Designing an antibody Fv against arsenate reductase

An arginine projects from a helix of the target, arsenate reductase (glutaredoxin) from Bacteroidota, and meets both chains of the starting antibody. Every structure and effect described here comes from a computer model's assessment of the interface, not from measurement.

Target sequence: MITIYHNNRCSKSRSGLEIVENSGKPFEVKKYLEDVPSEEELKNIISLLKIEPIELVRKNEVIWKENYKGKVLSDAEIISAMIQNPKLIERPIVVNGNQAIIGRPQEKILEIL

Starting design: VH: QVQLVQSGAEVKKPGASVKVSCKASGYTATSRDNHWVRQAPGQGLEYMGWIFGLNGDTNYAQKFQGRVTMTRDTSISTVYMEVRRLRSDDTAVYYCATGPIIGAVWGQGTLVTVSS VL: DIVMTQSPSSLSASVGDRVTITCRASQNIRDDLHWYQHEPGKAPKLLIYAASYLHGGVTSRFSGSGSGTDFTLTISTLQPEDFATYYCLQDEEEPATFGGGTKVDIK

Computed backbone of the complex, before any changes:
Amino acid sequence: MITIYHNNRCSKSRSGLEIVENSGKPFEVKKYLEDVPSEEELKNIISLLKIEPIELVRKNEVIWKENYKGKVLSDAEIISAMIQNPKLIERPIVVNGNQAIIGRPQEKILEIL
Amino acid sequence: QVQLVQSGAEVKKPGASVKVSCKASGYTATSRDNHWVRQAPGQGLEYMGWIFGLNGDTNYAQKFQGRVTMTRDTSISTVYMEVRRLRSDDTAVYYCATGPIIGAVWGQGTLVTVSS
Amino acid sequence: DIVMTQSPSSLSASVGDRVTITCRASQNIRDDLHWYQHEPGKAPKLLIYAASYLHGGVTSRFSGSGSGTDFTLTISTLQPEDFATYYCLQDEEEPATFGGGTKVDIK
């Protein structure tokens, strides 16, 4: 089962959705700005991505720069920041079973389909 | 192998509307982003907005919000860009372009002249 | 909207010269900056995408560099066919925005 965490206002997220749709495989779309992932869900995503939580953060967001930049933050605090401010979450994220990838560049999505 | 072919030049009066077509050919026809860019005489390129081929969603630059409508007809691999309530400063060459890398392929351009 | 400031607005150079054009973003756009060549009467042409990647079929005389807010397009050895106006475009934040253009005239 494929899940894409999608923001339609992001060109790379739209391209990722196109790739997933064209695969012909069953998938669901999670509009993570409207249906925010739980802490457990986000931790699982980060684990599948094999990255540190800070690597999933969009650090150029005003929210990040004004409220978090320059602070020493634990992994738990970084995850909490993304849950409280889902715009901070990098996109698109594609999960297929026990594999996940950030679709940047979007062609990387093909690696897990 | 994607090609974009636009409709021909148009002459319009102020207050009228214009609808420019952009027909795509290739295996990924209207499933891609389609972007619109214009250039008024003596001016630089100006970004207008996009339509997403997969679901028909649109986004417009603030200057064009409320006057521009982009639509698609997937049965003929064509997207449309309409500007309403034309003014003389809407005189420009209008281009469609592919995404997600904006402008990997461009249409040939459509001159729209708005004069009384 | 993100303001893209190109400089110079125009320049004159001779065939064989090395030409550099700069583009500055009003805020960090990572590497989401693209360069285009535009000749009057023709469609624009993508040269460089994502700050530094040469688009397929584009001559390697063109190169791009930079990240964050400051970006450069370089033409290593100017040729007669390089007479055009060059534009940067950012698409990190919607709406995408063009720089004002740099007209390159050949002496």

Numbering runs sequentially along each chain, without an antibody numbering scheme. Binder residues are labelled heavy or light, and all others belong to the target. Initially, the target's arginine, Arg14, lies against heavy Trp50 and Phe52 and forms salt bridges with heavy Asp33 and light Glu94. Each variant is made from and compared with the incumbent, the best design so far.

How does heavy R32N + heavy L54F + light N28S affect the favourability of binding? Prediction: it is essentially unaffected. Heavy Asn32 rests on Glu18 as the arginine did, heavy Phe54 extends the Leu17 contact to Glu21, and light Ser28 trades packing on Asn60 for hydrogen bonds. These adjustments bring no net gain, so the starting design remains the incumbent.

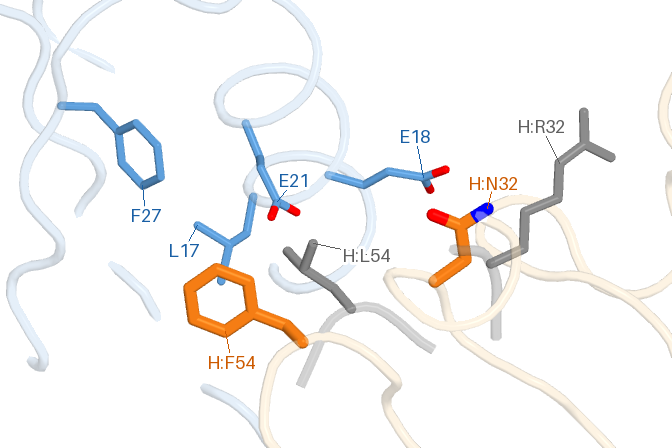
Heavy L54F and R32N near target Leu17, Glu18 and Glu21, with old side chains gray, new ones orange and target residues blue. Dashes in these pictures mark polar contacts in a single prediction; the discussion ignores those that don't recur across predictions.

Is heavy F52P + heavy N55T a favourable change? Prediction: no, strongly unfavourable. In CDR-H2, heavy Phe52 covers Arg14 and Leu17, while heavy Asn55 hydrogen-bonds to Asn8. The variant cannot be placed reliably on the target. Proline removes the aromatic ring and may distort the loop, but neither mutation is tested alone.

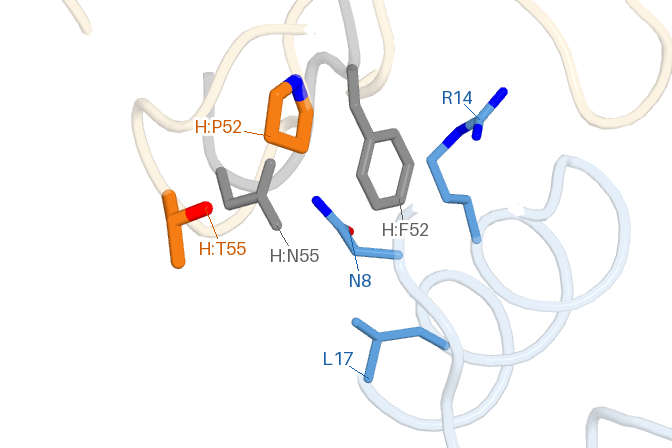
Heavy F52P and N55T beside target Asn8, Arg14 and Leu17.

Would the light E94D variant lose its grip on the target? Prediction: no, its grip stays about the same. The shorter acid in CDR-L3 gives up salt bridges to Arg9 and Arg14 and only grazes them. Heavy Arg32 gains a salt bridge to Glu18, which may compensate. The incumbent stands.

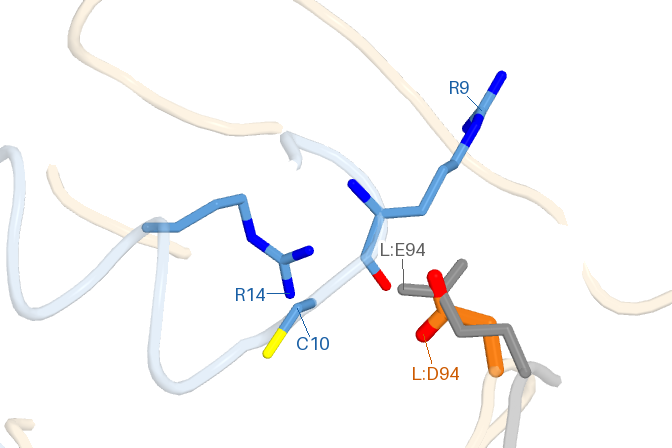
Light E94D beside target Arg9 and Arg14.

Does heavy F52Y + light N28D + light E94D bind more or less avidly than the incumbent? Prediction: more avidly. Heavy Tyr52 keeps a ring on Arg14 and exchanges Leu17 for Asn8, while light Asp28 adds a backbone hydrogen bond to its packing on Asn60. Light Asp94 only brushes Arg9, and heavy Leu54 and Asn55 lose their holds on Leu17 and Asn8.

Since light E94D alone is neutral, the gain probably involves one or both of the other mutations. All three carry forward in the new incumbent.

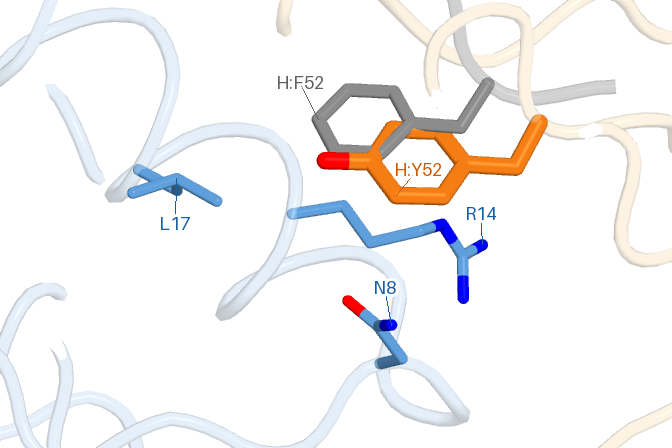
Heavy F52Y beside target Asn8, Arg14 and Leu17.

After heavy N55D, is binding stronger or weaker? Prediction: apparently neither. The aspartate turns a marginal contact with Asn8 into a hydrogen bond, and heavy Asp57 pairs with Arg9. Such exposed polar contacts may barely repay the cost of shedding water. The mutation is not kept.

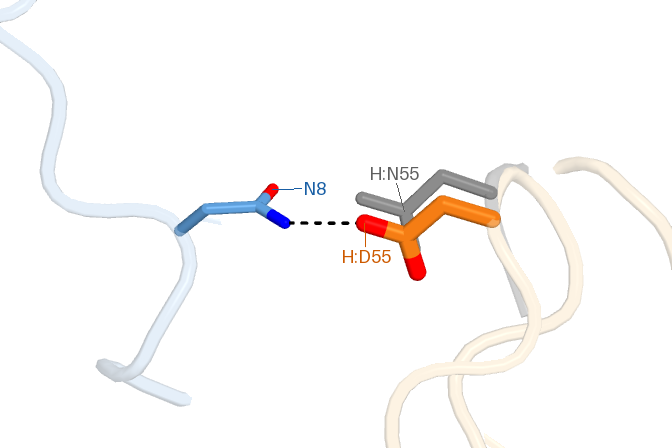
Heavy N55D beside target Asn8.

What does heavy Y52R do to the favourability of binding? Prediction: it goes down. The arginine leaves Asn8 and Arg14 to lie on Leu17 and pair with Glu21. The binder shifts, gaining light-chain contacts with Lys65, Asn60 and Ser11 but losing those of light Tyr49 with Glu107 and heavy Pro100 with Gln106. A ring probably suits the neighbourhood of Arg14 better than another positive charge, and the tyrosine stays.

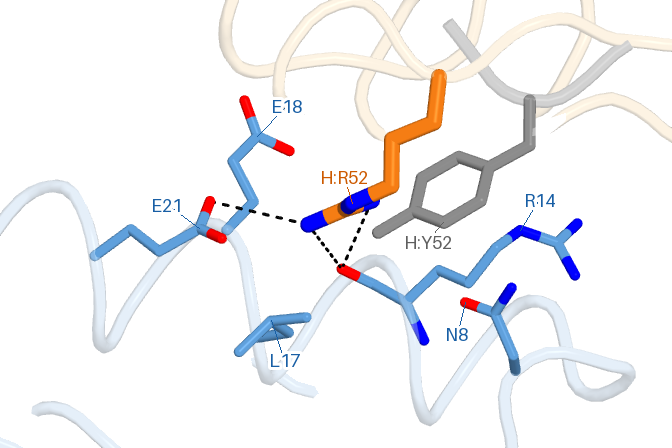
Heavy Y52R among target Asn8, Arg14, Leu17, Glu18 and Glu21.

Is light D32E favourable for binding? Prediction: it is neutral. In CDR-L1, the incumbent's light Asp32 bridges Lys12 and Arg104, and glutamate reaches both as well. Their long, flexible side chains presumably accommodate either acid. The aspartate is retained.

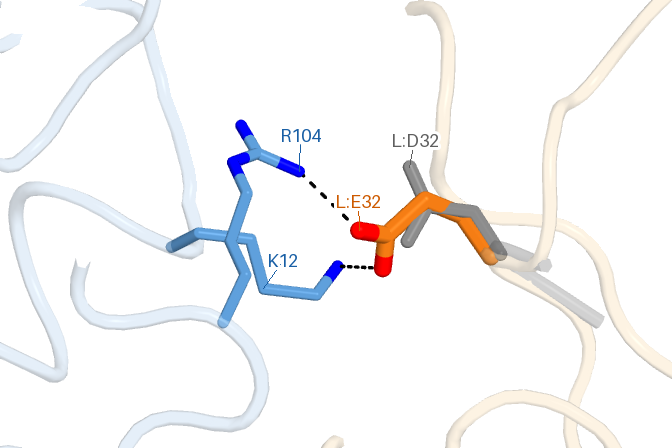
Light D32E with target Lys12 and Arg104.

Would light D32S loosen the binder's grip? Prediction: no, it holds about as well. Serine replaces both salt bridges with a hydrogen bond to Lys12, and heavy Pro100 slips off Gln106. Light Glu92 takes up Arg104, suggesting that nearby acids can cover for one another. The incumbent is unchanged.

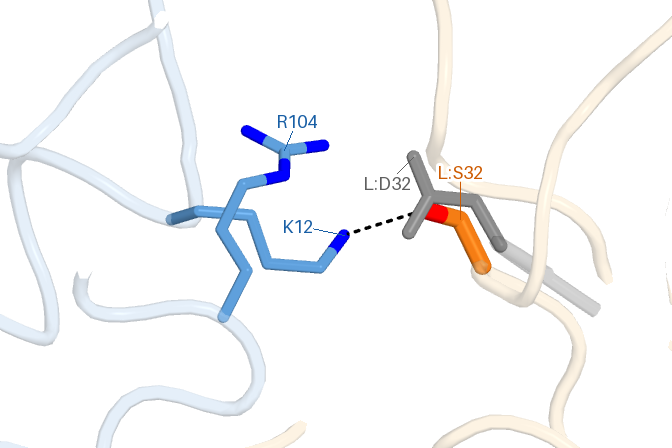
Light D32S with target Lys12 and Arg104.

Does light D28L + light R30W bind more or less avidly than the incumbent? Prediction: less avidly. Light Leu28 keeps the backbone hydrogen bond to Asn60 but not the packing. Light Arg30 pairs with Glu90 despite the nearby positive charges of Arg58, Arg91 and Arg104, whereas tryptophan rests on Lys59. Light Glu92 gains bridges to Arg58 and Arg104, yet these seem not to offset the losses. Neither mutation is kept.

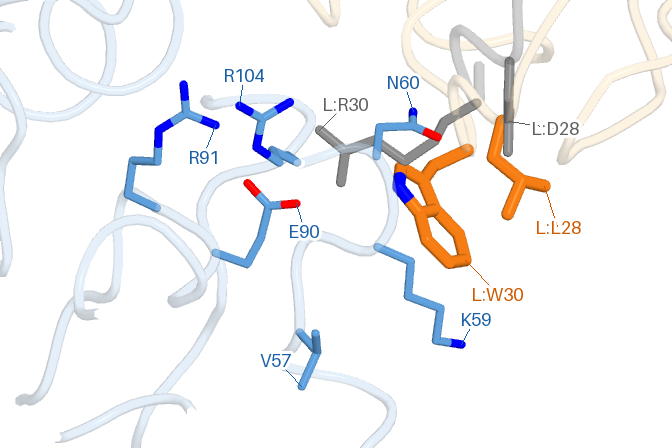
Light R30W and D28L near target Lys59, Asn60, Glu90, Arg91 and Arg104.

After heavy R32P + light Y49S, is binding stronger or weaker? Prediction: much weaker. Heavy Pro32 still touches Glu18 but cannot form the arginine's salt bridge. Light Tyr49, a framework residue, lies on Pro105 and Glu107 and hydrogen-bonds to the latter, while serine makes no lasting contact. Heavy Pro100 also trades Gln106 for Ser15. Either mutation could account for the drop, and both are discarded.

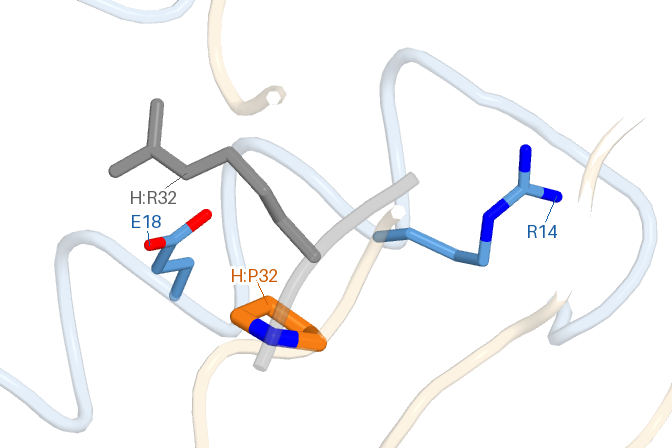
Heavy R32P beside target Arg14 and Glu18.

How does light R30W + light Y53F + light E92Q affect the favourability of binding? Prediction: it falls sharply. The mutations remove the charge paired with Glu90, the hydroxyl of a ring lying on Pro105, and an acid that skims Asn60. No dependable binding arrangement emerges, so new contacts cannot be read and no single mutation can be blamed. The incumbent stands.

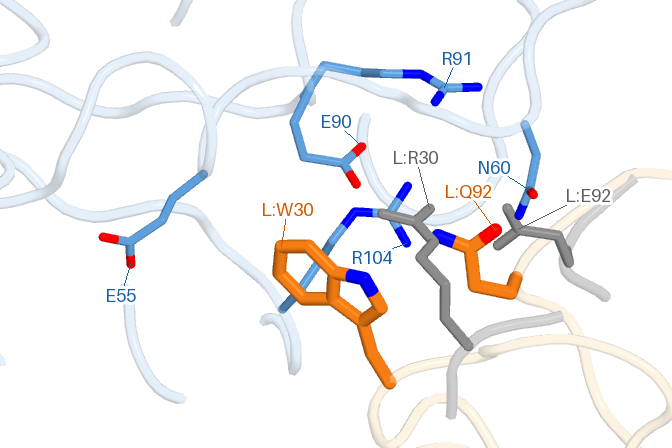
Light R30W and E92Q near target Asn60, Glu90, Arg91 and Arg104.

Is heavy D33G a favourable change? Prediction: no, strongly unfavourable. Heavy Asp33, in CDR-H1, both presses against Arg14 and forms a salt bridge with it, and glycine does neither. New contacts from heavy Tyr52 to Leu17 and light Asp91 to Ser11 do not make up the difference. The aspartate stays, probably serving as the main charge partner for Arg14.

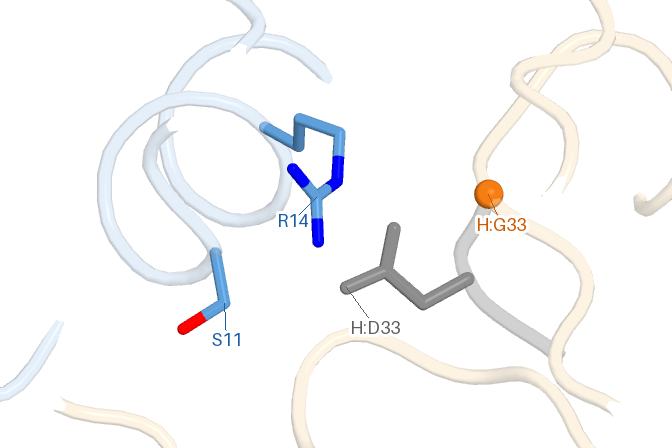
Heavy D33G beside target Ser11 and Arg14.

Would the light R30H variant lose grip? Prediction: yes, its grip loosens. Histidine, shorter and mostly uncharged, makes no stable contact with the target. This single mutation suggests that the arginine's reach to Glu90 outweighs repulsion from the target arginines around it. Light Arg30 is retained.

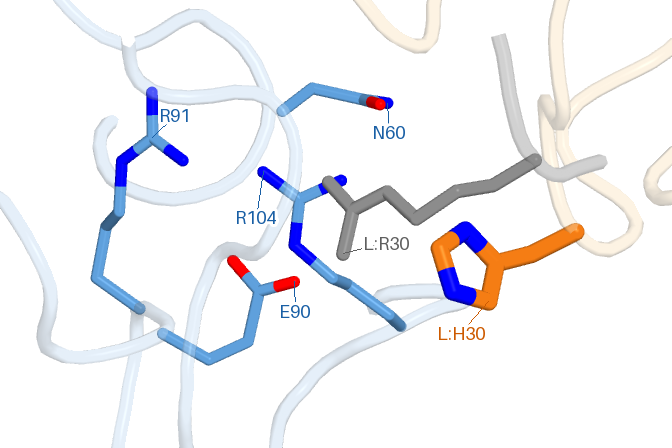
Light R30H near target Asn60, Glu90, Arg91 and Arg104.

Does heavy S31G bind more or less avidly than the incumbent? Prediction: about equally. Heavy Ser31 only brushes Glu18 in this design, and glycine sits just as loosely by Glu18 and Glu21. There appears to be little to lose, and the incumbent stays.

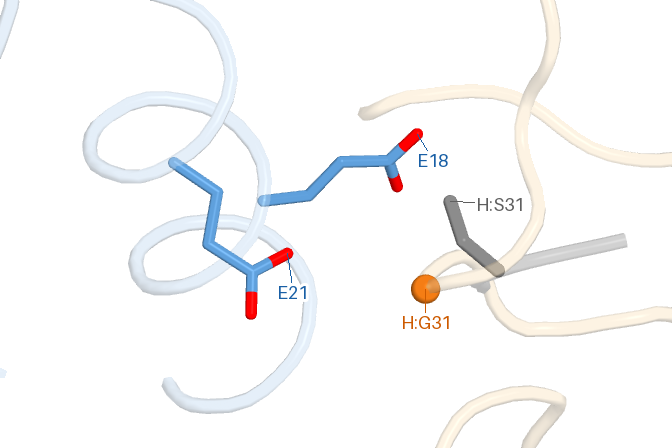
Heavy S31G beside target Glu18 and Glu21.

After light A96F, is binding stronger or weaker? Prediction: stronger. The CDR-L3 alanine has no lasting contact, whereas phenylalanine reaches Ser11 and packs against it. The ring plausibly fills spare space at the interface, outweighing the lost packing of heavy Tyr52 on Asn8 and heavy Pro100 on Gln106. This variant becomes the incumbent.

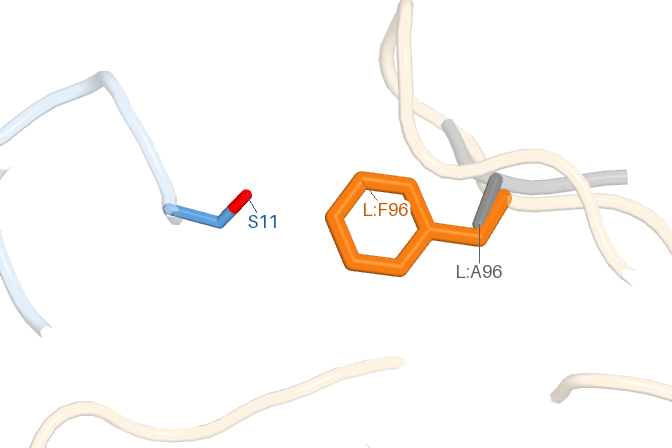
Light A96F beside target Ser11.

What does heavy N59S do to the favourability of binding? Prediction: it is little affected. Both side chains merely graze Arg9 from CDR-H2. Heavy Thr58 gains a backbone hydrogen bond to Arg9, but another polar contact on this loop again brings no evident benefit. The mutation is not kept.

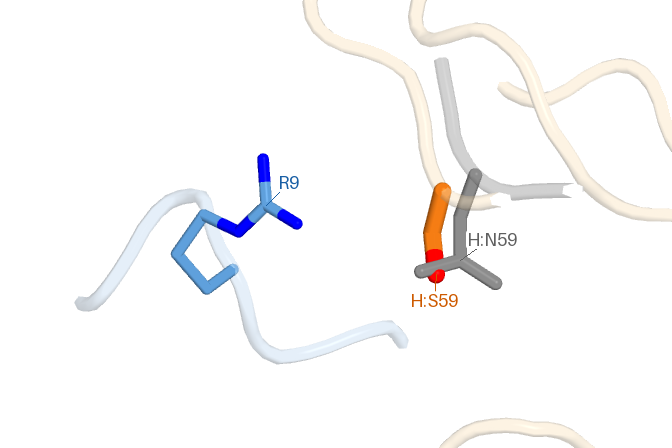
Heavy N59S beside target Arg9.

Is heavy T30S + light E93Y a favourable change? Prediction: yes, favourable. Heavy Thr30 hardly reaches Glu21, but serine hydrogen-bonds to it through both backbone and side chain. Light Tyr93 just touches Asn60, where the glutamate had no settled contact. Heavy Ser31, Tyr52 and Pro100 gain packing on Leu17, Asn8 and Glu18 respectively, while light Asp28 loses its backbone bond to Asn60.

A closer fit of CDR-H1 against the target's helix is a plausible cause, though the mutations are not separated. Both enter the new incumbent.

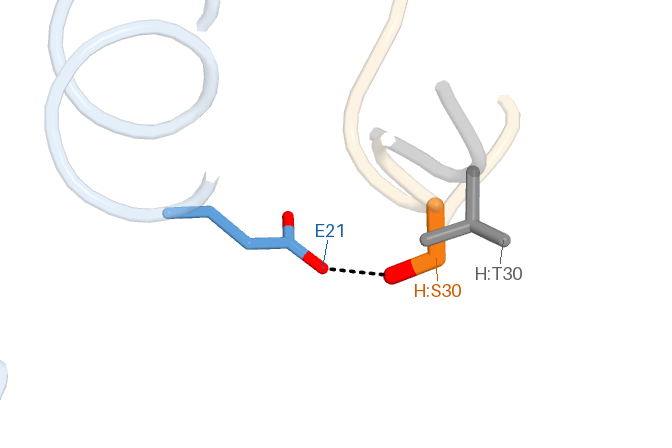
Heavy T30S beside target Glu21.

Would heavy N55D + light D94S loosen the grip? Prediction: yes, greatly. Heavy Asp55 again hydrogen-bonds to Asn8, while light Ser94 loses the aspartate's faint contact with Arg9. Light Asp28 regains its backbone bond, but the contacts of heavy Ser31 with Leu17, heavy Pro100 with Glu18 and light Glu92 with Arg104 disappear.

Heavy N55D is neutral in an earlier incumbent, so suspicion falls on removing the acid near Arg9, or on the combination. The local contacts alone do not explain so large a drop, and neither mutation is kept.

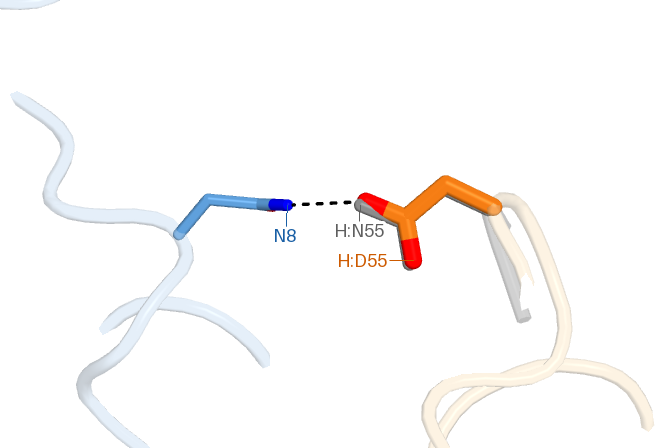
Heavy N55D beside target Asn8.

The best design overall therefore carries heavy T30S + heavy F52Y + light N28D + light E93Y + light E94D + light A96F. It is predicted to bind far better than the start, with a confidently modelled interface.

Final design: VH: QVQLVQSGAEVKKPGASVKVSCKASGYTASSRDNHWVRQAPGQGLEYMGWIYGLNGDTNYAQKFQGRVTMTRDTSISTVYMEVRRLRSDDTAVYYCATGPIIGAVWGQGTLVTVSS VL: DIVMTQSPSSLSASVGDRVTITCRASQDIRDDLHWYQHEPGKAPKLLIYAASYLHGGVTSRFSGSGSGTDFTLTISTLQPEDFATYYCLQDEYDPFTFGGGTKVDIK

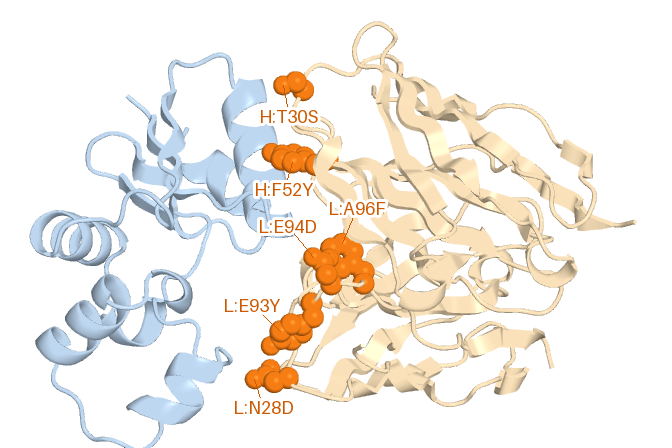
The final complex, with the target pale blue, the binder pale orange and side chains that differ from the start as orange spheres.

The predictions favour surrounding target Arg14 with an acid at heavy 33 and aromatic rings, here heavy Trp50 and Tyr52. They also favour phenylalanine at light 96 against Ser11 and arginine at light 30 reaching Glu90. Less certainly, because the evidence comes from combined mutations, they support serine at heavy 30 for Glu21, tyrosine at light 49 for Pro105 and Glu107, and an acid of either length at light 94.

Light Asp32, Asp91 and Glu92 meet the positive charges of Lys12 and Arg104, although light 32 also accepts glutamate or serine. Extra polar contacts to Asn8 and Arg9 offer little predicted gain. The changes to avoid are removing the acid at heavy 33, putting arginine in place of the ring at heavy 52, and giving up light Arg30. Proline at heavy 32 or 52 also warrants caution, as each appears only in a combination predicted to bind far worse.